The target is the HTH-type transcriptional repressor AseR.

Target sequence: MQPVTFFKALSDPTRLKLIIEISAHDCICVCDLIEKLEQPQPTISRHLSHLRKAGLVTSERKGTWMWYAIAPDLPQWCAETISHIELKDV

Starting antibody Fv, with each chain numbered sequentially: VH: QVQLQESGPGLVKPSETLSLTCTVSGFSSIVPNIHWVRQAPGKGLEWLGVIYPVGRINYNTPFTSRLTISVDTSKNQFSLKLSSVTAADTAVYYCARAVFPPMDHWGQGTLVTVSS VL: EIVLTQSPDFQSVTPKEKVTITCRASQSVGFFLHWYQQKPDQSPKLLIKHADELISGIPSRFSGSGSGTDFTLTINSLEAEDAATYYCQQSLKRPRTFGQGTKLEIK

Backbone model:
């Protein structure tokens, strides 16, 4: 992953909150993310699509819901960078 | 080819600390989610905890006061320490990796016996 | 904590027969229920993920079904090498939990 791609993907408060929440689960339903972030579904879905296209997260549809997890091929330096970001600071 | 290998002492005395290492190889970029699972002789599987790629850790509730999971990312080595062990902690200990989300690769397991 | 209860605990079966193992969750786990096979002195082996998705390399005689709280593992036409203990496992809620196991033996 190019550093500029990674930092551009996280240059948004909502996407920072999303990556922090997703990184604390094996996987998490989009419904839980909407509830936790208290934002409209279209907004959450747009930001999740941005993160997925940038290679930070992966998704699977199971039933009627999309489920998200940290991309398994995310570079270690990206994962370490995320680990230093706390939700209280976003 | 992801491969996991547990190592550690086979015998630990009561009240001491059990210490294990899991060495993971065959991944190209990120260390996967590493789970620790144990199995007492003749018993079922018991989930102990997980360390996620970003270094976040979750423990099974009964173990929160005794269990420490850590990673040395420079060596791709994961450690498990269980303090104040008793005979009830005698088990085969496994490390396993998960890829969204099931544990699809397991180590061979290492038997730890707690005995005087 | 989500308790997974398997049935039966033990079954002695004849080769070529159909075997059904059930797993009931104390609360919904959606589709995040997985099945493992463990042969004596071996590590668990993942058979089925997400209730019904057969893992590559696993024989097609194995299948899974269910969602929510009720799940089934089916072995159609049992083979001798299928003698093992089978576990269900949920990955939706923390802590991750396993069923107590179902031991299959060949008559």
């Amino acid at each position: 992953m190019q550093p500029v791609t990674f930092f551009k993907a996280l240059s948004d408060p909502t996407r920072l909150k999303l990556i922090i929440e997703i990184s604390a689960h094996d996987c998490i339903c989009v419904c839980d993310l909407i509830e936790k972030l208290e934002q409209p579904q279209p907004t959450i879905s747009r930001h999740l699509s941005h993160l997925r296209k940038a290679g930070l997260v992966t998704s699977e549809r199971k039933g009627t819901w999309m489920w998200y997890a940290i991309a398994p091929d995310l570079p270690q330096w990206c994962a370490e960078t995320i680990s230093h970001i706390e939700l209280k600071d976003v | 080819q992801v491969q996991l290998q547990e190592s550690g002492p086979g015998l630990v005395k009561p009240s001491e600390t059990l210490s294990l290492t899991c060495t993971v190889s065959g991944f190209s970029s990120i260390v996967p989610n590493i789970h620790w699972v144990r199995q007492a002789p003749g018993k079922g599987l018991e989930w102990l905890g997980v360390i996620y790629p970003v270094g976040r850790i979750n423990y099974n509730t009964p173990f929160t006061s005794r269990l420490t999971i850590s990673v040395d990312t420079s060596k791709n080595q994961f450690s498990l320490k269980l303090s104040s062990v008793t005979a009830a902690d005698t088990a085969v200990y496994y490390c396993a990796r998960a890829v969204f989300p099931p544990m699809d690769h397991w180590g061979q397991g290492t038997l730890v016996t707690v005995s005087s | 904590e989500i308790v997974l209860t398997q049935s039966p605990d033990f079954q002695s079966v004849t080769p070529k027969e159909k075997v059904t193992i059930t797993c009931r969750a104390s609360q919904s786990v959606g589709f995040f229920l997985h099945w493992y096979q463990q042969k004596p002195d071996q590590s668990p082996k993942l058979l089925i993920k997400h209730a019904d998705e057969l893992i590559s390399g696993i024989p097609s005689r194995f299948s899974g079904s269910g969602s929510g709280t009720d799940f089934t593992l089916t072995i159609n036409s049992l083979e001798a090498e299928d003698a093992a203990t089978y576990y269900c496992q949920q990955s939706l809620k923390r802590p991750r939990t396993f069923g107590q196991g179902t031991k299959l033996e060949i008559k």

All structures and binding outcomes here are predictions drawn from a modeled interface, not measurements.

The first step combines heavy S28P, F100M and P101A with light F31E. Heavy F100, in CDR-H3, lies against target C27, T58, E60, W67, Y68 and A69, and light F31 rests on target K62 and G63. Heavy S28 and P101 make no lasting contact. Predicted affinity rises, and this becomes the best design so far.

Heavy M100 keeps the ring's partners and adds target S59, while heavy A101 grazes target D26 and C27 and heavy P28 stays clear. Light E31 only brushes its neighbors, and light H50 and D52 lose polar bonds to target K62. A flexible methionine may follow the target's strands better than a rigid ring, but no single substitution can be credited.

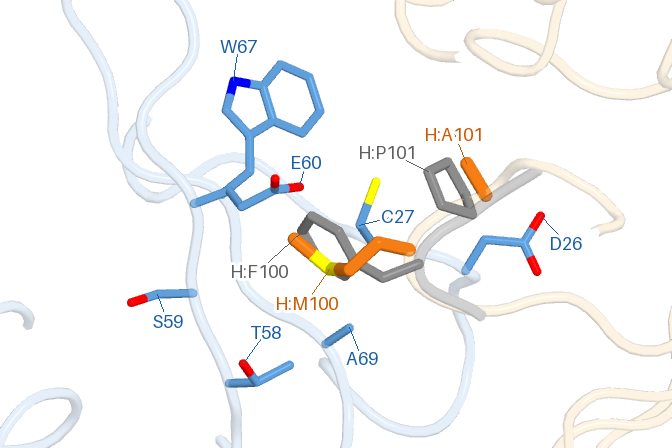
Heavy F100M and P101A near target C27, S59, E60 and W67, with old side chains in gray, new ones in orange and target residues in blue. Here and below, any dashes link polar atoms that lie close in one sampled model; only those that persist from model to model count as bonds in the text.

Next comes heavy R56K in CDR-H2, where the arginine leans on target A24. Predicted affinity is about unchanged, so arginine stays. Lysine makes the same contact, as might be expected of another long, positive side chain.

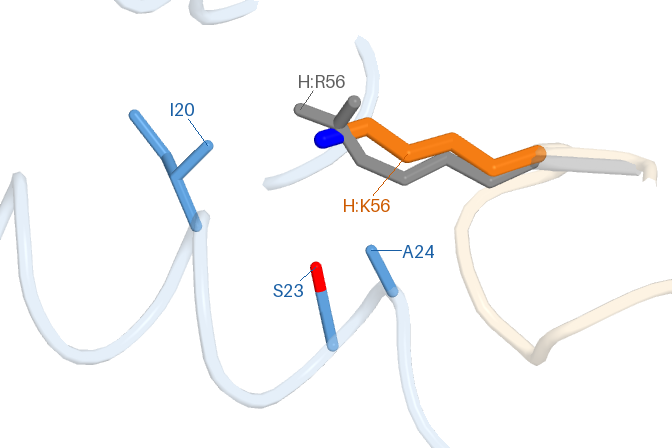
Heavy R56K beside target I20, S23 and A24.

Light F32M replaces a CDR-L1 ring that touches target C27, K62 and W67. The substitution is expected to enhance affinity and is kept. Methionine retains only target W67, but light E31 now settles against target K62, light H50 regains its backbone hydrogen bond to that lysine, and heavy V31 meets target L74. A slimmer side chain may let the surrounding loops sit closer.

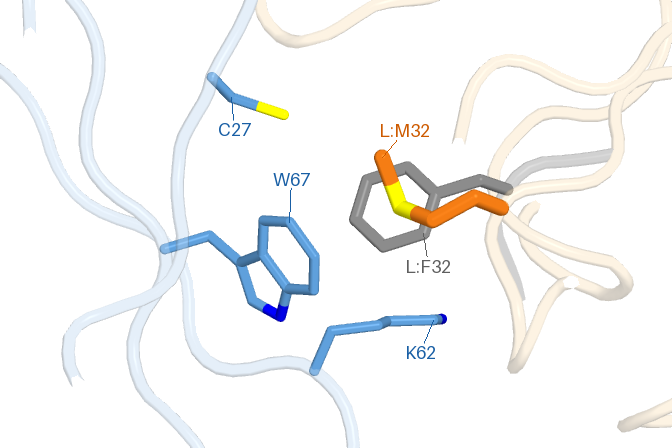
Light F32M with target C27, K62 and W67.

The following step joins heavy N33P, Y52K and P53Y with light R96Y. Target D26 takes a hydrogen bond from heavy N33 and a salt bridge from light R96. Heavy Y52 covers target A24, H25 and D26, and heavy P53 skims target A79. The result is a large predicted loss, and the set is dropped. The model cannot place this antibody reliably, so its contacts are unknown. Changing so much around target D26 at once may be more than the site tolerates.

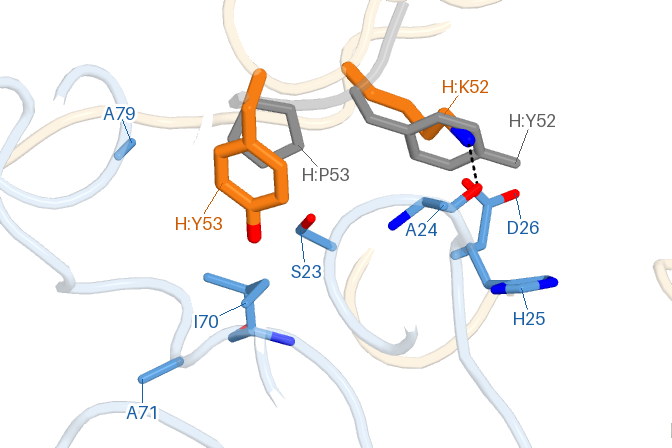
Heavy Y52K and P53Y near target A24, H25, D26 and A79.

Heavy P53V changes just the CDR-H2 proline that skims target A79. By the model, this design is more likely to bind, and it becomes the best design so far. The valine reaches target I70, while heavy I30 gains target D73 and heavy V31 leaves target L74. A branched nonpolar side chain plausibly suits the target isoleucine, and removing proline may also relax the loop.

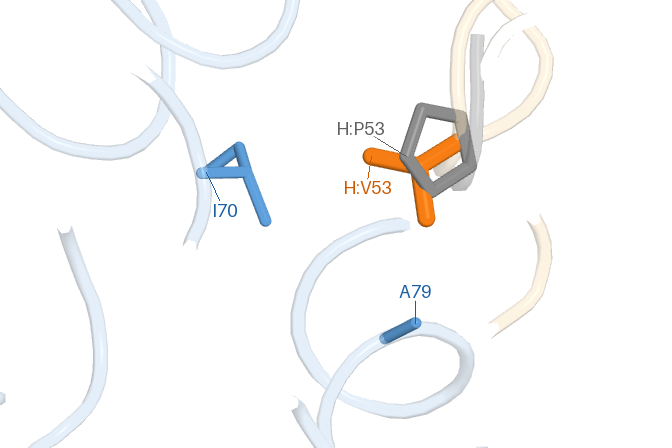
Heavy P53V with target I70 and A79.

Heavy V50R, V54I and M100H are then tried with light M32L. Heavy V50 lightly touches target D26, and heavy V54 sits among target S23, I82 and S83. Heavy M100 spans target C27, T58, S59, E60, Y68 and A69, while light M32 meets target W67. Predicted affinity falls sharply, and none is retained. No dependable complex emerges. A bulky arginine or a polar histidine could disturb close packing, but the cause cannot be singled out.

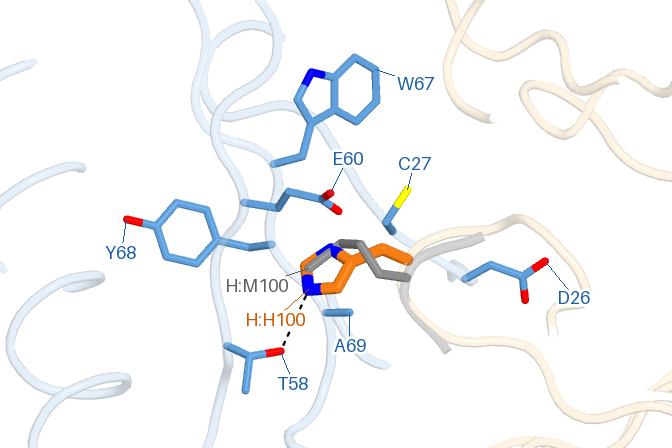
Heavy M100H among target C27, T58, E60, W67 and A69.

Light R96Y is now made alone, replacing the CDR-L3 arginine that forms a salt bridge with target D26. It is predicted to strengthen binding and is carried forward. Tyrosine both lies against the aspartate and hydrogen-bonds to it. Heavy R56 gains a bond to the backbone of target I85, although contacts with target T58, E60 and S83 lapse elsewhere. A neutral donor may satisfy the aspartate at a lower cost of shedding water. A substitution from an unfavorable group can thus help on its own.

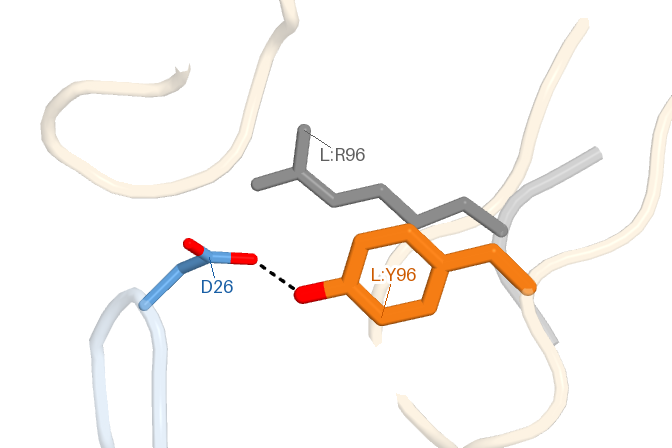
Light R96Y beside target D26.

Another step combines heavy N33R, V54E and M100F with light H50S. Heavy N33 hydrogen-bonds to target D26, heavy V54 touches target S23, A79 and I82, and heavy M100 lies along target S59, E60, W67 and A69. Light H50 has its backbone hydrogen bond with target K62. Together they are expected to reduce affinity greatly and are discarded. The placement is too uncertain to read contacts from, though a charge beside the nonpolar target A79 and I82 is one plausible burden.

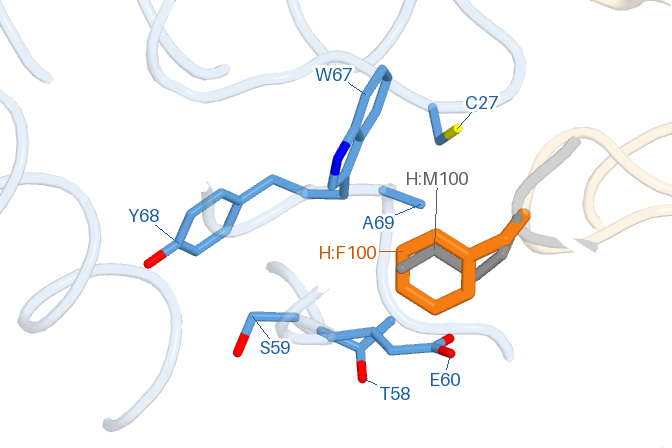
Heavy M100F with target S59, E60, W67 and A69.

Heavy N33P is next paired with light G30L, each in the first CDR of its chain. The asparagine hydrogen-bonds to target D26, and the glycine has no regular partner. The pair brings a predicted gain and joins the best design so far.

Heavy P33 rests against target D26, and light L30 reaches target W67. Heavy I30 trades target P72 for Q76, and heavy V54 recovers target S83. Extra nonpolar cover for the tryptophan may outweigh the lost hydrogen bond, though either substitution could be responsible.

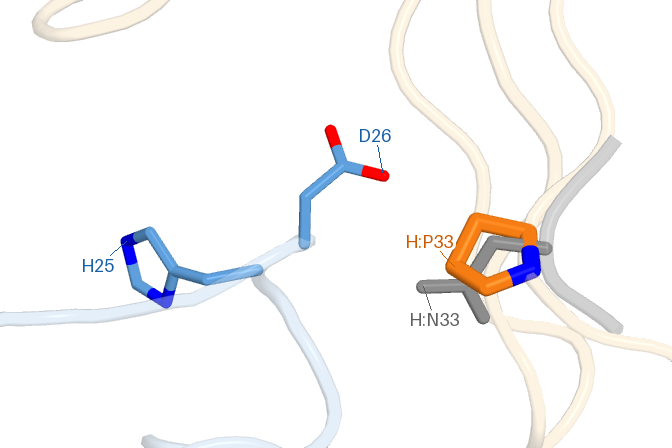
Heavy N33P next to target H25 and D26.

Heavy I34L and N58D alter an isoleucine with no steady contact and an asparagine that just reaches target A24. Predicted affinity falls, so both are left behind. The new residues have much the same reach, but heavy R56 loses its hydrogen bonds to target S23 and I85, while heavy M100 gains target A69. Any effect seems indirect, and the contacts give no firm explanation.

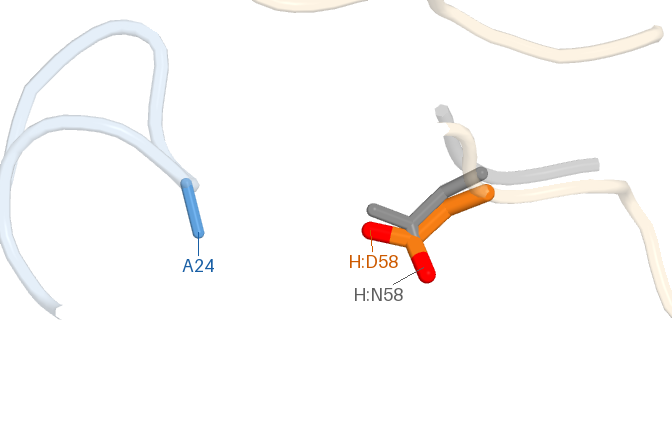
Heavy N58D near target A24.

Heavy I30T and V54S come with light E31F and R94L. Heavy I30 touches target L74 and Q76, and heavy V54 nestles among target S23, A79, I82 and S83. Light E31 meets target K62, and light R94 hydrogen-bonds to the backbone of target A24. The model rates this design less likely to bind, and it is set aside.

Heavy T30 and S54 form hydrogen bonds to the backbones of target L74 and S23, respectively, and light F31 covers target K62 and G63. However, light L94 loses touch with the target, light L92 leaves target W67, and heavy R56 gives up its hydrogen bonds. The new bonds apparently fail to repay the losses.

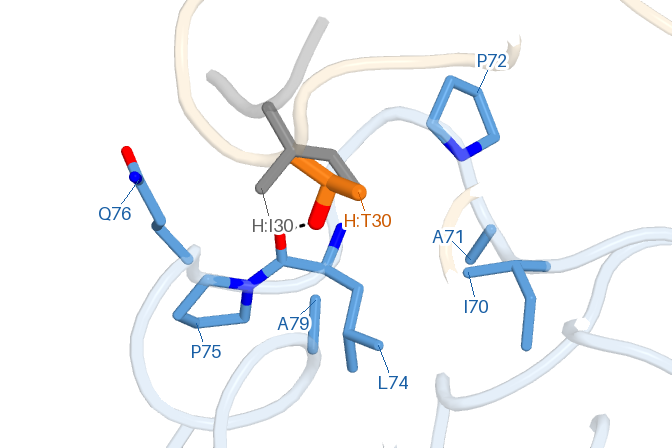
Heavy I30T with target L74, Q76 and A79.

Heavy V54N changes only the valine lodged among the target's helical residues S23, A79, I82 and S83. It is predicted to weaken binding, and valine remains. Asparagine hydrogen-bonds to target S23 and still touches S83, but lets go of A79 and I82. Heavy R56 also loses target S23 and A24. The amide is probably a poor exchange for nonpolar packing here.

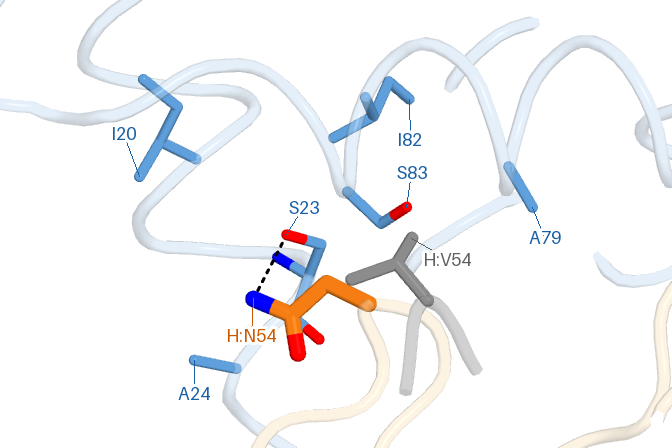
Heavy V54N among target S23, A79, I82 and S83.

Heavy V54S and N58D together replace that same valine and the asparagine at the edge of target A24. Predicted affinity holds roughly level, and the best design so far stands. Serine hydrogen-bonds to the backbone of target S23, as does neighboring heavy V53, while heavy D58 makes no lasting contact. Heavy I30 slips from target L74 and Q76. A small residue may let the loop pair backbone to backbone with the target, offsetting lost packing.

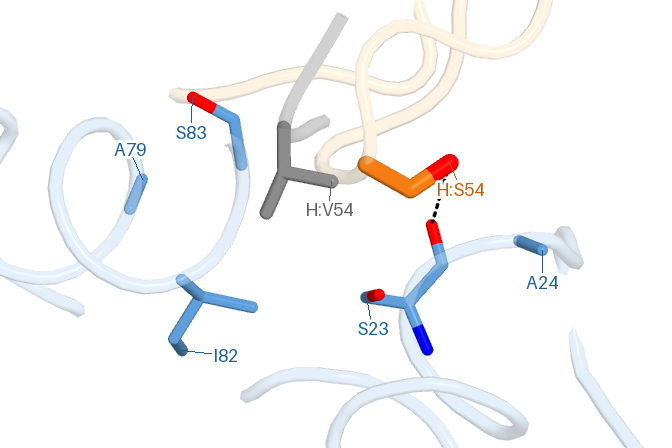
Heavy V54S with target S23, A24, A79 and I82.

Heavy R56L removes an arginine that leans on target A24 and hydrogen-bonds to target S23 and the backbone of I85. A predicted loss follows, and the substitution is not kept. Of those partners, leucine holds only target A24, suggesting that the polar, charged tip contributes something a hydrocarbon cannot.

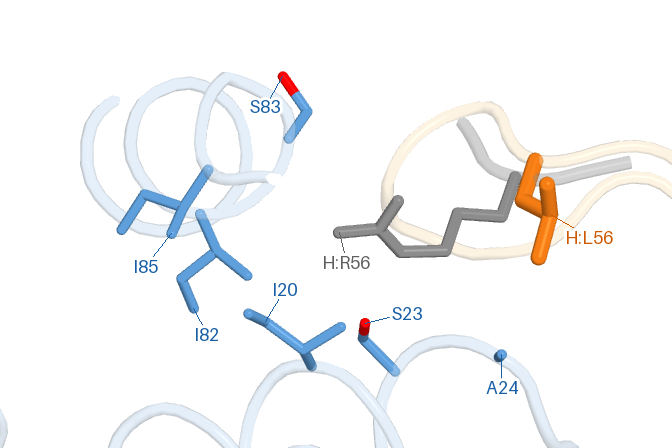
Heavy R56L near target S23, A24 and I85.

Light I55M alters a CDR-L2 residue with no stable target contact. The model sees little difference in affinity, so isoleucine stays. Methionine is likewise out of contact, which probably explains the result.

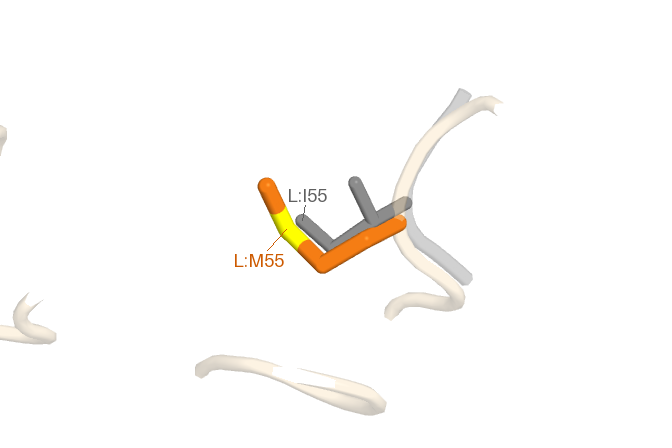
Light I55M, with no target residue close enough to draw.

Heavy P102A exchanges a CDR-H3 proline that does not engage the target. No clear change in binding is predicted, and the proline is retained. Alanine also stays clear, and although heavy A101 now presses on target D26, that contact seems to add little.

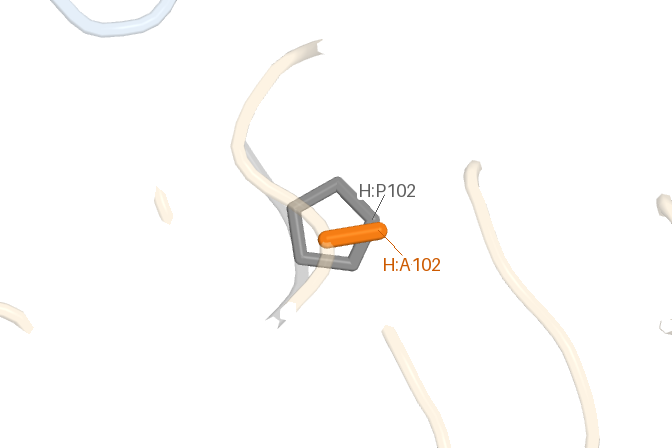
Heavy P102A, with no target residue in drawing range.

Heavy V31L and I57T, in CDR-H1 and CDR-H2, replace residues that currently lack a regular target partner. Expected affinity is about the same, and neither is adopted. Heavy L31 grazes target Q76, heavy T57 stays out of contact, and heavy P33 loses target D26. These positions appear peripheral.

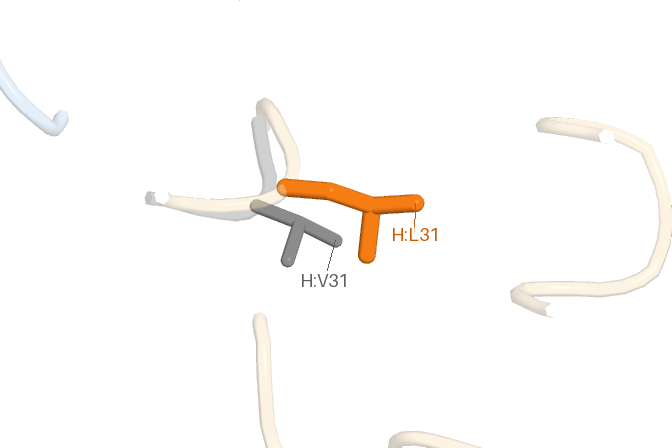
Heavy V31L, with no target residue near enough to show.

Heavy R56K is tried again, now that the arginine hydrogen-bonds to target S23 and I85 as well as touching A24. Predicted affinity barely moves, and arginine stays. Lysine keeps only target A24, just as leucine does, yet avoids leucine's predicted loss. Positive charge or polarity may therefore matter more than those particular hydrogen bonds.

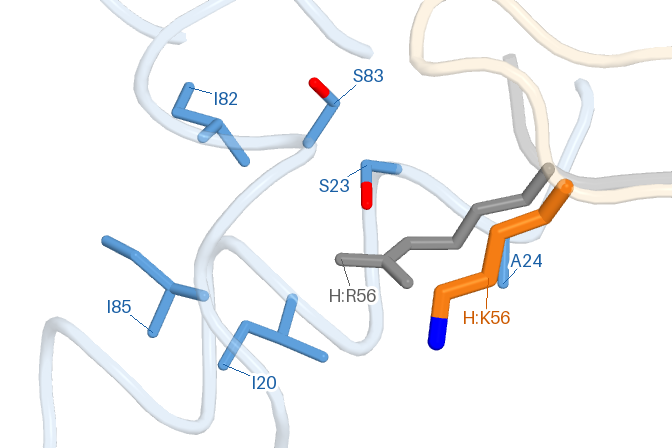
Heavy R56K with target S23, A24 and I85.

The overall best design carries heavy S28P, N33P, P53V, F100M and P101A, with light G30L, F31E, F32M and R96Y. Its interface is modeled with confidence, and its predicted affinity is far above that of the start.

Final sequence: VH: QVQLQESGPGLVKPSETLSLTCTVSGFPSIVPPIHWVRQAPGKGLEWLGVIYVVGRINYNTPFTSRLTISVDTSKNQFSLKLSSVTAADTAVYYCARAVMAPMDHWGQGTLVTVSS VL: EIVLTQSPDFQSVTPKEKVTITCRASQSVLEMLHWYQQKPDQSPKLLIKHADELISGIPSRFSGSGSGTDFTLTINSLEAEDAATYYCQQSLKRPYTFGQGTKLEIK

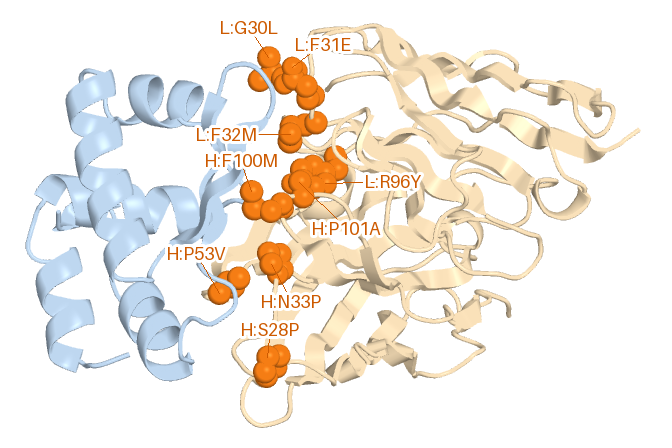
The whole final complex, with the target in pale blue, the antibody in pale orange and side chains that differ from the start as orange spheres.

Against AseR, the predictions favor flexible nonpolar side chains around target W67, supplied by heavy M100 and light L30, M32 and L92. Of these, only light M32 is shown to help on its own. Target D26 is well served by neutral partners, with hydrogen bonds from light Y96 and heavy H35 and packing from heavy P33 and Y52. Target K62 is held by light H50 and the acidic light E31, D52 and E53, while heavy S29 and I30 lie along target D73, L74 and Q76.

In CDR-H2, the predictions favor valine over proline at heavy 53, a compact valine at heavy 54, where serine may also be tolerated, and a long positive residue at heavy 56. Nearby, light R94 bonds to the backbone of target A24. The predictions argue against asparagine at heavy 54, leucine at heavy 56, and groups of substitutions that bring new charges into heavy 33, 50, 52 or 54, although no one member of those groups can be blamed.